Biochemist: The target is an NADPH-dependent FMN reductase-like domain-containing protein from a Marinimicrobia bacterium, with this sequence: MKILIVSSSKGNNYRLGQKISIMLNVDHELISLEDYTLPLFIPDGKGADKNLLDELVQKFESADGFIFCAPEYNAGISPILTNTITWITVSTKQWRQAFLDKKALIATHSGSSAYAFLSAFRHQLEYMGCTVYHRNISIHKNAQFNHHSVGSILIGFKKLF

The starting minibinder is: SKEEELQFAKYLALLKEVIEKAQKKYGGDADKVAEFIVKFLQKNVKDKAVAVDLIDKLEDEMTDEEAFKVLSYLAKNQ

Here is the predicted structure of the unmutated complex.
């Protein structure tokens, strides 16, 4: 089993990804989407750097599961995350090839509980054929990181495999 | 448990002092600050999950670069 931990940025959600990485105890890689500079996806628009996109697609395709670390923006999915997913889906022979039958866990460090983001992104992942673990990791000022609760969630997520 | 809470509070106070000491000694060099902090954690806090909780509670005592490097070094020593 290999898990890809994907942070939307190098800020708080990357740091959340690092904390998860330390506790995960299975083969994994942590990446930040900021390191994969992709243009805004526009049909018939500017192409992406082929080497970066191919590398990113390979990482997603080779993973057995994902842990996404991203903030809530405007009750929704962060722009970099949805743009990156779009680039991946248009870059494979089958549009959901990198996601179909993969396991996913959603984590967030946000200014609030981020319930709307968590719900929206779960729907998107399920639409693409992921099995999304029923618990989320949600960190904000009134719900601090706690290794007991996060550890319990990670144990449950790993049992999907 | 009460024993775990007391031990956590003890390590929290010690780690805060260690962070301040590292910054006074190596301020401006985030690698050396982070190495000093990680050395304390590896010697004194055997459970990596507890170490993550301690770092999380004291993130505001560190610069973003220092916190990033502390977590990076702990992840490498899995």
């Amino acid at each position: 089993m290999k898990i890809l931990i994907v942070s939307s940025s190098k800020g708080n959600n990357y740091r959340l990804g690092q904390k998860i990485s330390i506790m995960l105890n299975v083969d994994h890689e942590l990446i930040s989407l900021e390191d994969y500079t992709l243009p805004l996806f526009i049909p018939d628009g500017k192409g992406a750097d082929k080497n970066l996109l191919d590398e990113l697609v390979q990482k997603f395709e080779s993973a057995d599961g994902f842990i996404f670390c991203a903030p809530e923006y405007n009750a929704g999915i962060s722009p970099i995350l949805t743009n990156t997913i779009t680039w991946i889906t248009v870059s494979t022979k089958q549009w959901r090839q990198a996601f179909l039958d993969k396991k996913a866990l959603i984590a967030t460090h946000s200014g609030s509980s981020a319930y709307a983001f968590l719900s929206a992104f779960r729907h998107q992942l399920e639409y693409m054929g992921c099995t999304v673990y029923h618990r989320n990791i949600s960190i904000h000022k009134n719900a601090q990181f706690n290794h007991h609760s996060v550890g319990s969630i990670l144990i449950g997520f790993k049992k999907l495999f | 448990s009460k024993e775990e809470e007391l031990q956590f509070a003890k390590y929290l106070a010690l780690l805060k002092e260690v962070i301040e000491k590292a910054q006074k000694k190596y301020g401006g060099d985030a690698d050396k600050v982070a190495e000093f902090i990680v050395k304390f954690l590896q010697k004194n806090v055997k459970d990596k999950a507890v170490a993550v909780d301690l770092i999380d509670k004291l993130e505001d005592e560190m610069t973003d670069e220092e916190a990033f490097k502390v977590l990076s070094y702990l992840a490498k020593n899995q």

Structural biologist: Every structure and outcome here comes from computational prediction, not from measurement.

Biochemist: The first trial is E59D. Glu59, on binder helix 3, lies against target Arg15 and forms salt bridges with both Arg15 and Lys19. Is this a gain-of-affinity mutation?

Structural biologist: No, predicted affinity drops sharply. Asp59 keeps only the bridge to Arg15, and binder Phe68 loses its backbone hydrogen bond to target Gln18. Aspartate has the same charge but is one methylene shorter, probably too short to reach both partners.

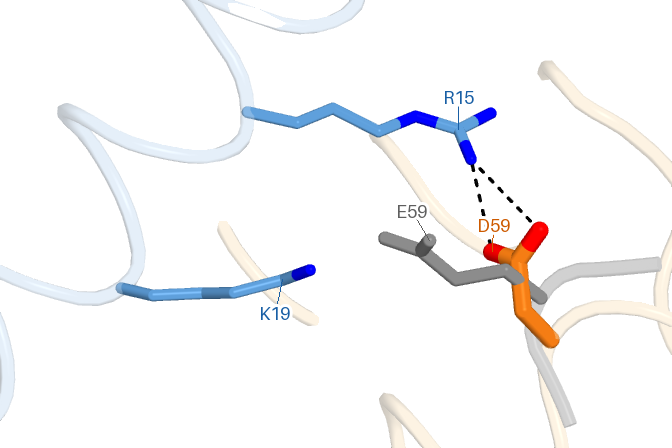
E59D is shown with the old side chain in gray, the new one in orange, and target Arg15 and Lys19 in blue. The close-ups each come from a single predicted structure, whose polar contacts are dashed; only those that persist from model to model count as bonds in the text.

Biochemist: Binder Ala49, also on helix 3, rests against target Met23 and His147. Would A49S bind better or worse than the parent sequence?

Structural biologist: Neither; the prediction is about the same, so alanine stays. Serine touches the same residues, and its small hydroxyl seems to be tolerated without adding anything.

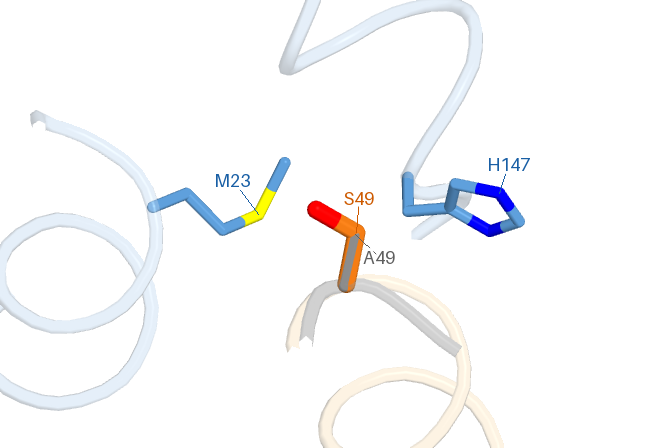
A49S is shown beside target Met23 and His147.

Biochemist: The next trial pairs E59Q with Q78L. Binder Glu59 bridges target Arg15 and Lys19, while Gln78, at the binder's tail, hydrogen-bonds to the backbone of target Ser21. Should I prioritize this variant?

Structural biologist: No, predicted binding falls a long way. Gln59 trades its salt bridges for a hydrogen bond to Lys19. Leu78 gives up the Ser21 bond and settles against target Ile22, which binder Leu71 no longer covers. The lost charge is a plausible cause, but the mutations cannot be separated here.

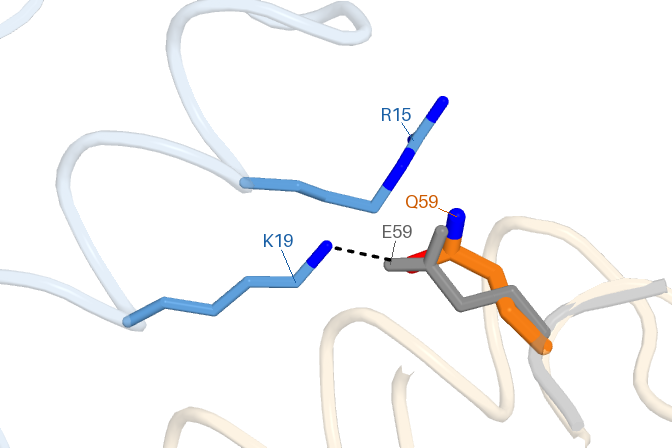
E59Q is shown with target Arg15 and Lys19.

Biochemist: On binder helix 4, Asp64 forms a salt bridge with target Arg15. Is D64W likely to strengthen binding?

Structural biologist: No, it is predicted to weaken it. Tryptophan spreads over target Gly11, Asn12 and Arg15, and its backbone hydrogen-bonds to Arg15. However, the salt bridge goes, as does the packing of binder Asp56 and Glu59 against target Lys19 and Arg15, respectively. The extra surface apparently cannot repay those losses.

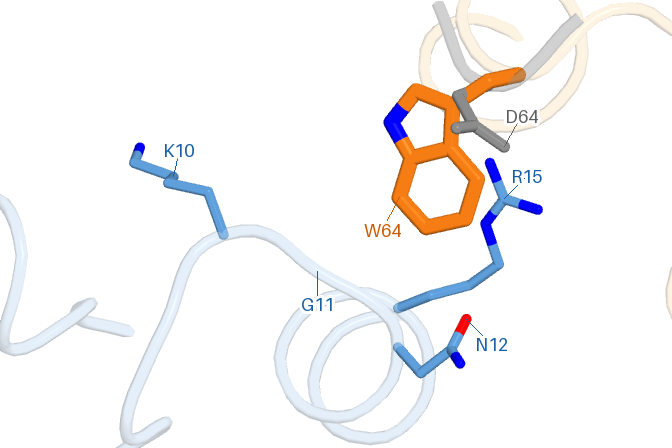
D64W is shown with target Lys10, Gly11, Asn12 and Arg15.

Biochemist: A49Q puts a longer side chain where the binder's alanine meets target Met23 and His147. Better binder, worse binder, or equivalent?

Structural biologist: A worse binder, as modelled. Glutamine touches both residues, but binder Glu59 stops packing against target Arg15. The added bulk may nudge helix 3 out of position.

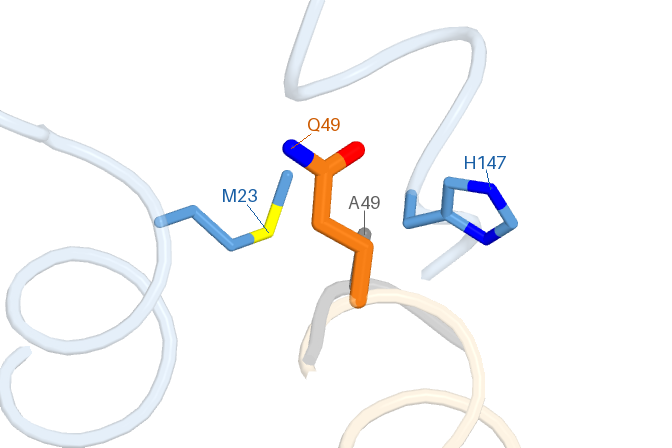
A49Q is shown beside target Met23 and His147.

Biochemist: Now take L71M with Q78R. Leu71, on binder helix 4, nestles among target Arg15, Gln18, Lys19 and Ile22, and binder Gln78 bonds to the target's Ser21 backbone. Does the pair gain affinity?

Structural biologist: No, computed affinity is far lower. The binder cannot be placed reliably, so there are no new contacts to interpret. Flexible methionine might fill the leucine's site poorly, though the arginine could also be responsible.

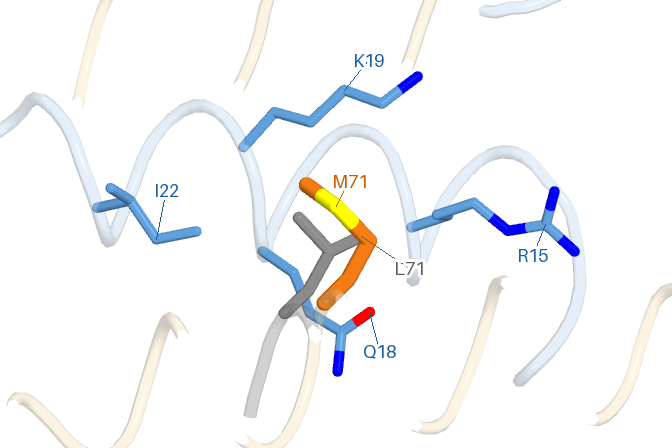
L71M is shown with target Arg15, Gln18, Lys19 and Ile22.

Biochemist: Asp56, on binder helix 3, sits against target Lys19 and Phe145 and forms a salt bridge with the lysine. Would D56F bind better or worse than the parent sequence?

Structural biologist: Much worse, by prediction, and the binding arrangement becomes uncertain. I suspect the ring is too large for this spot, and it offers Lys19 no hydrogen-bonding partner.

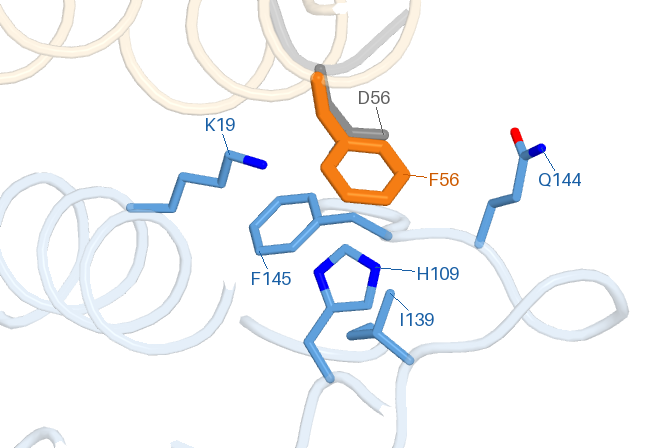
D56F is shown with target Lys19, His109, Ile139, Gln144 and Phe145.

Biochemist: L71I swaps in an isomer of the binder leucine that touches target Arg15, Gln18, Lys19 and Ile22. Should it be high on my list to make?

Structural biologist: No, expected binding falls steeply. Ile71 reaches only Gln18 and Lys19. Binder Asp56 and Glu59 also lose packing, and the binder's Phe68 backbone loses its bond to Gln18. Isoleucine branches closer to the backbone, which suggests that shape matters here beyond hydrophobicity.

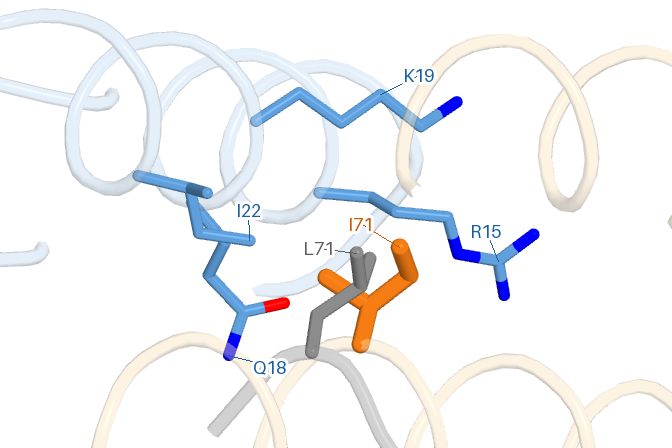
L71I is shown among target Arg15, Gln18, Lys19 and Ile22.

Biochemist: Binder Asp56 contacts target Lys19 and Phe145, and binder Glu59 pairs with target Arg15 and Lys19. Is D56E together with E59I likely to strengthen binding?

Structural biologist: No, predicted binding is greatly weakened, and no dependable complex emerges. Isoleucine cannot form salt bridges, and glutamate may be too long for position 56. Either mutation could account for the result.

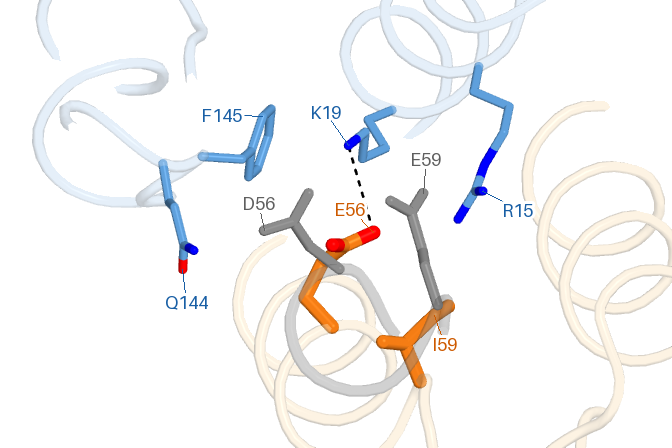
D56E and E59I are shown with target Arg15, Lys19, Gln144 and Phe145.

Biochemist: Lys57, on binder helix 3, hydrogen-bonds to Gln144 in a target loop. How does K57L rate: better, worse, or equivalent?

Structural biologist: It is predicted to be a worse binder. Leucine only grazes Gln144, and binder Glu59 loses its packing against target Arg15. The polar link to that loop seems useful, and a hydrocarbon side chain cannot supply it.

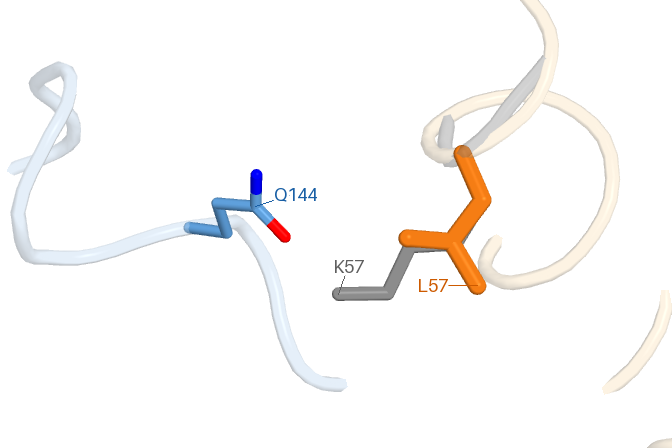
K57L is shown beside target Gln144.

Biochemist: Earlier in that helix, binder Lys48 leans on target Ile22. Is K48Y a gain-of-affinity mutation?

Structural biologist: No, modelled affinity is heavily reduced. A rigid ring may not fit where flexible lysine does, but the binder's placement is too uncertain for contacts to explain the loss.

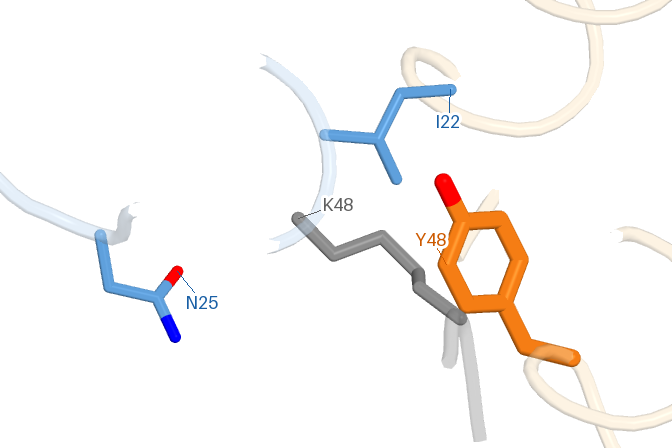
K48Y is shown with target Ile22 and Asn25.

Biochemist: What about D56E alone, lengthening the binder aspartate that touches target Lys19 and Phe145? Better or worse than the parent sequence?

Structural biologist: Far worse in the prediction. Glu56 keeps the salt bridge and the Phe145 contact but no longer packs against Lys19. Packing also disappears between binder Glu59 and target Arg15, and between binder Leu71 and target Ile22. With charge unchanged, the extra length is the likely problem.

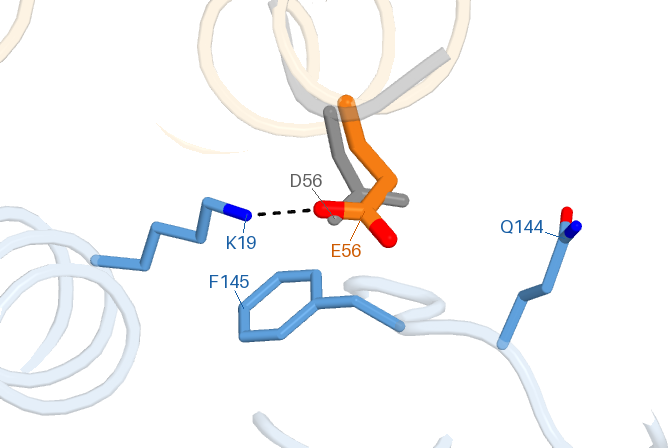
D56E is shown with target Lys19, Gln144 and Phe145.

Biochemist: A49G removes the binder methyl group next to target Met23 and His147. Should I prioritize it?

Structural biologist: Yes, predicted binding rises, and A49G joins the parent sequence. Glycine hardly touches either residue, so added contact doesn't explain the gain. With serine neutral and glutamine worse, minimal bulk may let the helix sit more comfortably.

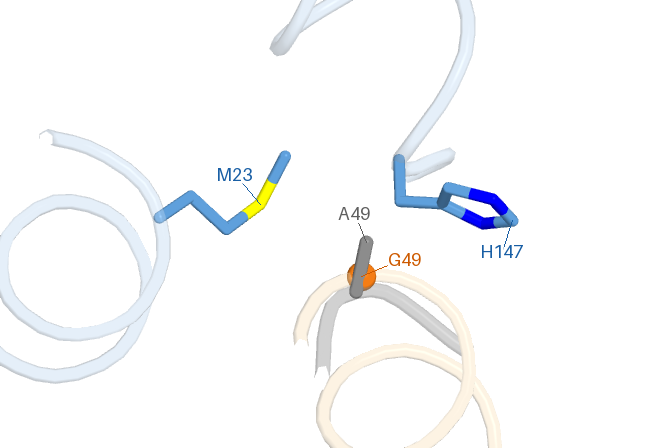
A49G is shown beside target Met23 and His147.

Biochemist: Phe68, on binder helix 4, lies against target Tyr14 and Gln18, and its backbone hydrogen-bonds to Gln18. Is F68R likely to strengthen binding?

Structural biologist: Yes, that is the prediction, and the parent sequence now carries A49G and F68R. Arg68 keeps the Tyr14 packing and the Gln18 bond, and adds a hydrogen bond to the backbone of target Lys10. The backbone of binder Gly49 also gains a bond to target His147. Arginine's long stem and polar tip apparently outweigh any repulsion from target Arg15 nearby.

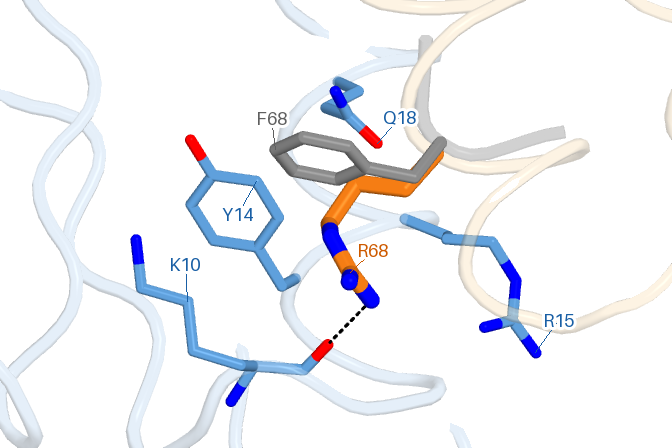
F68R is shown with target Lys10, Tyr14, Arg15 and Gln18.

Biochemist: In this parent sequence, the neighboring Ala67 only brushes target Arg15. Is A67M better, worse, or equivalent?

Structural biologist: It is a much worse binder by prediction, so alanine stays. Methionine makes only glancing contact with target Arg15 and Lys19, while binder Glu59 loses its salt bridges to both and binder Asp56 comes off target Phe145. The larger side chain probably intrudes on the charged network.

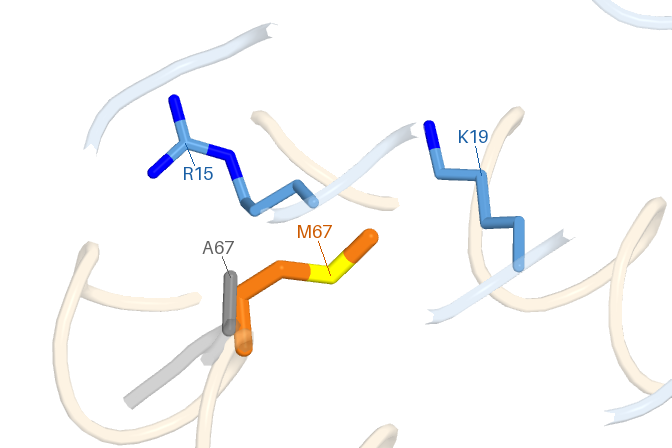
A67M is shown with target Arg15 and Lys19.

Biochemist: Binder Asp56 still bridges to target Lys19 and rests against target Phe145. Does D56L gain affinity?

Structural biologist: No, expected affinity drops severely, leaving no trustworthy model of the complex. Leucine branches like aspartate but is bulkier and nonpolar, which probably suits the charged lysine poorly.

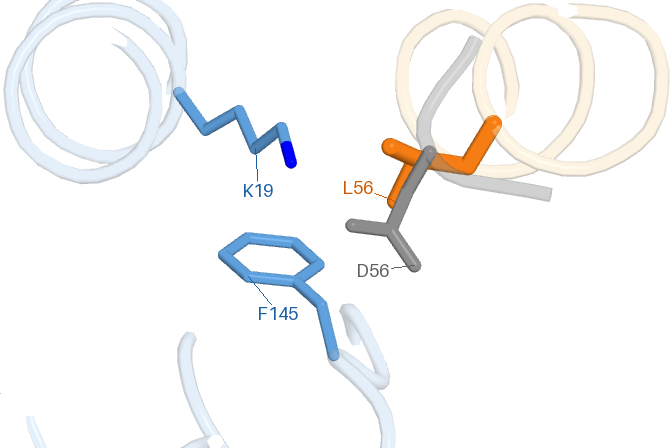
D56L is shown beside target Lys19 and Phe145.

Biochemist: Another trial combines D56S with A75K. Binder Asp56 has those Lys19 and Phe145 contacts, while Ala75, on binder helix 4, scarcely reaches target Ile22. Would this bind better or worse than the parent sequence?

Structural biologist: Better, as predicted, and both mutations are kept. Ser56 hydrogen-bonds to Lys19 in place of the salt bridge and packing. Lys75 lies along target Ser21 and Ile22 and hydrogen-bonds to the Ser21 backbone, while binder Ser72 regains a bond to target Gln18. Serine may work by staying small and polar as lysine extends the interface, but neither can be credited alone.

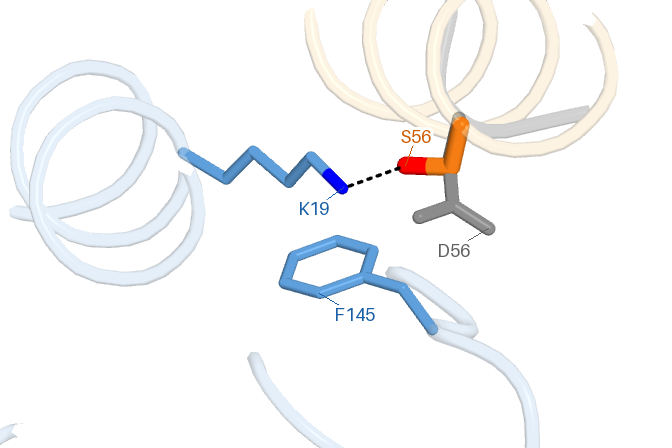
D56S is shown beside target Lys19 and Phe145.

Biochemist: Which design is best overall?

Structural biologist: The one carrying A49G, D56S, F68R and A75K. It is predicted to bind far better than the starting design, with a confidently modelled interface. Its sequence is: SKEEELQFAKYLALLKEVIEKAQKKYGGDADKVAEFIVKFLQKNVKDKGVAVDLISKLEDEMTDEEARKVLSYLKKNQ

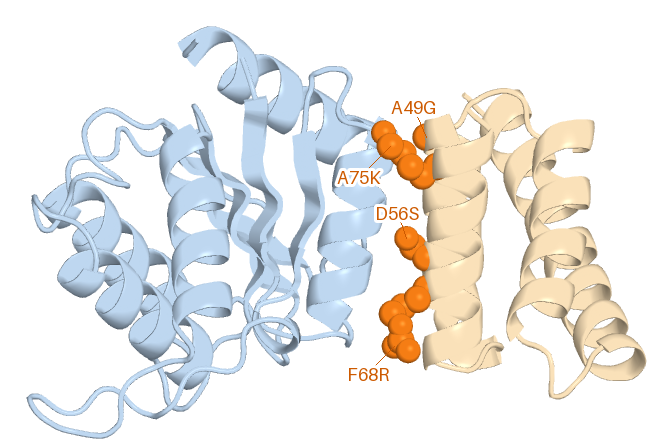
The final complex is shown with the target in pale blue, the binder in pale orange, and side chains that differ from the start as orange spheres.

Biochemist: So what does this target want from a binder?

Structural biologist: The predictions favor binder helices 3 and 4 fitting closely around the target helix that bears Arg15, Gln18, Lys19 and Ile22. On the binder, that means leucine at 71, supported by the hydrophobic Val52 and Leu74, with glutamate at 59 to reach both positive charges and aspartate at 64 to pair with Arg15. Binder Asp53 and Lys57 supply hydrogen bonds to target His147 and Gln144, respectively. The roles of positions 52, 53 and 74 rest on modelled contacts alone.

The predictions also favor small binder residues at several sites: glycine at 49, alanine at 67, and a short polar side chain at 56, either aspartate or, alongside Lys75, serine. Toward the edges they favor long side chains that can both pack and hydrogen-bond, as in Lys48, Arg68 and possibly Lys75. They argue against added bulk at 56 or 67, glutamine at 49, aromatic rings at 48 or 64, and leucine at 57. Even conservative swaps deserve caution, since E59D, D56E and L71I each carry a large predicted cost.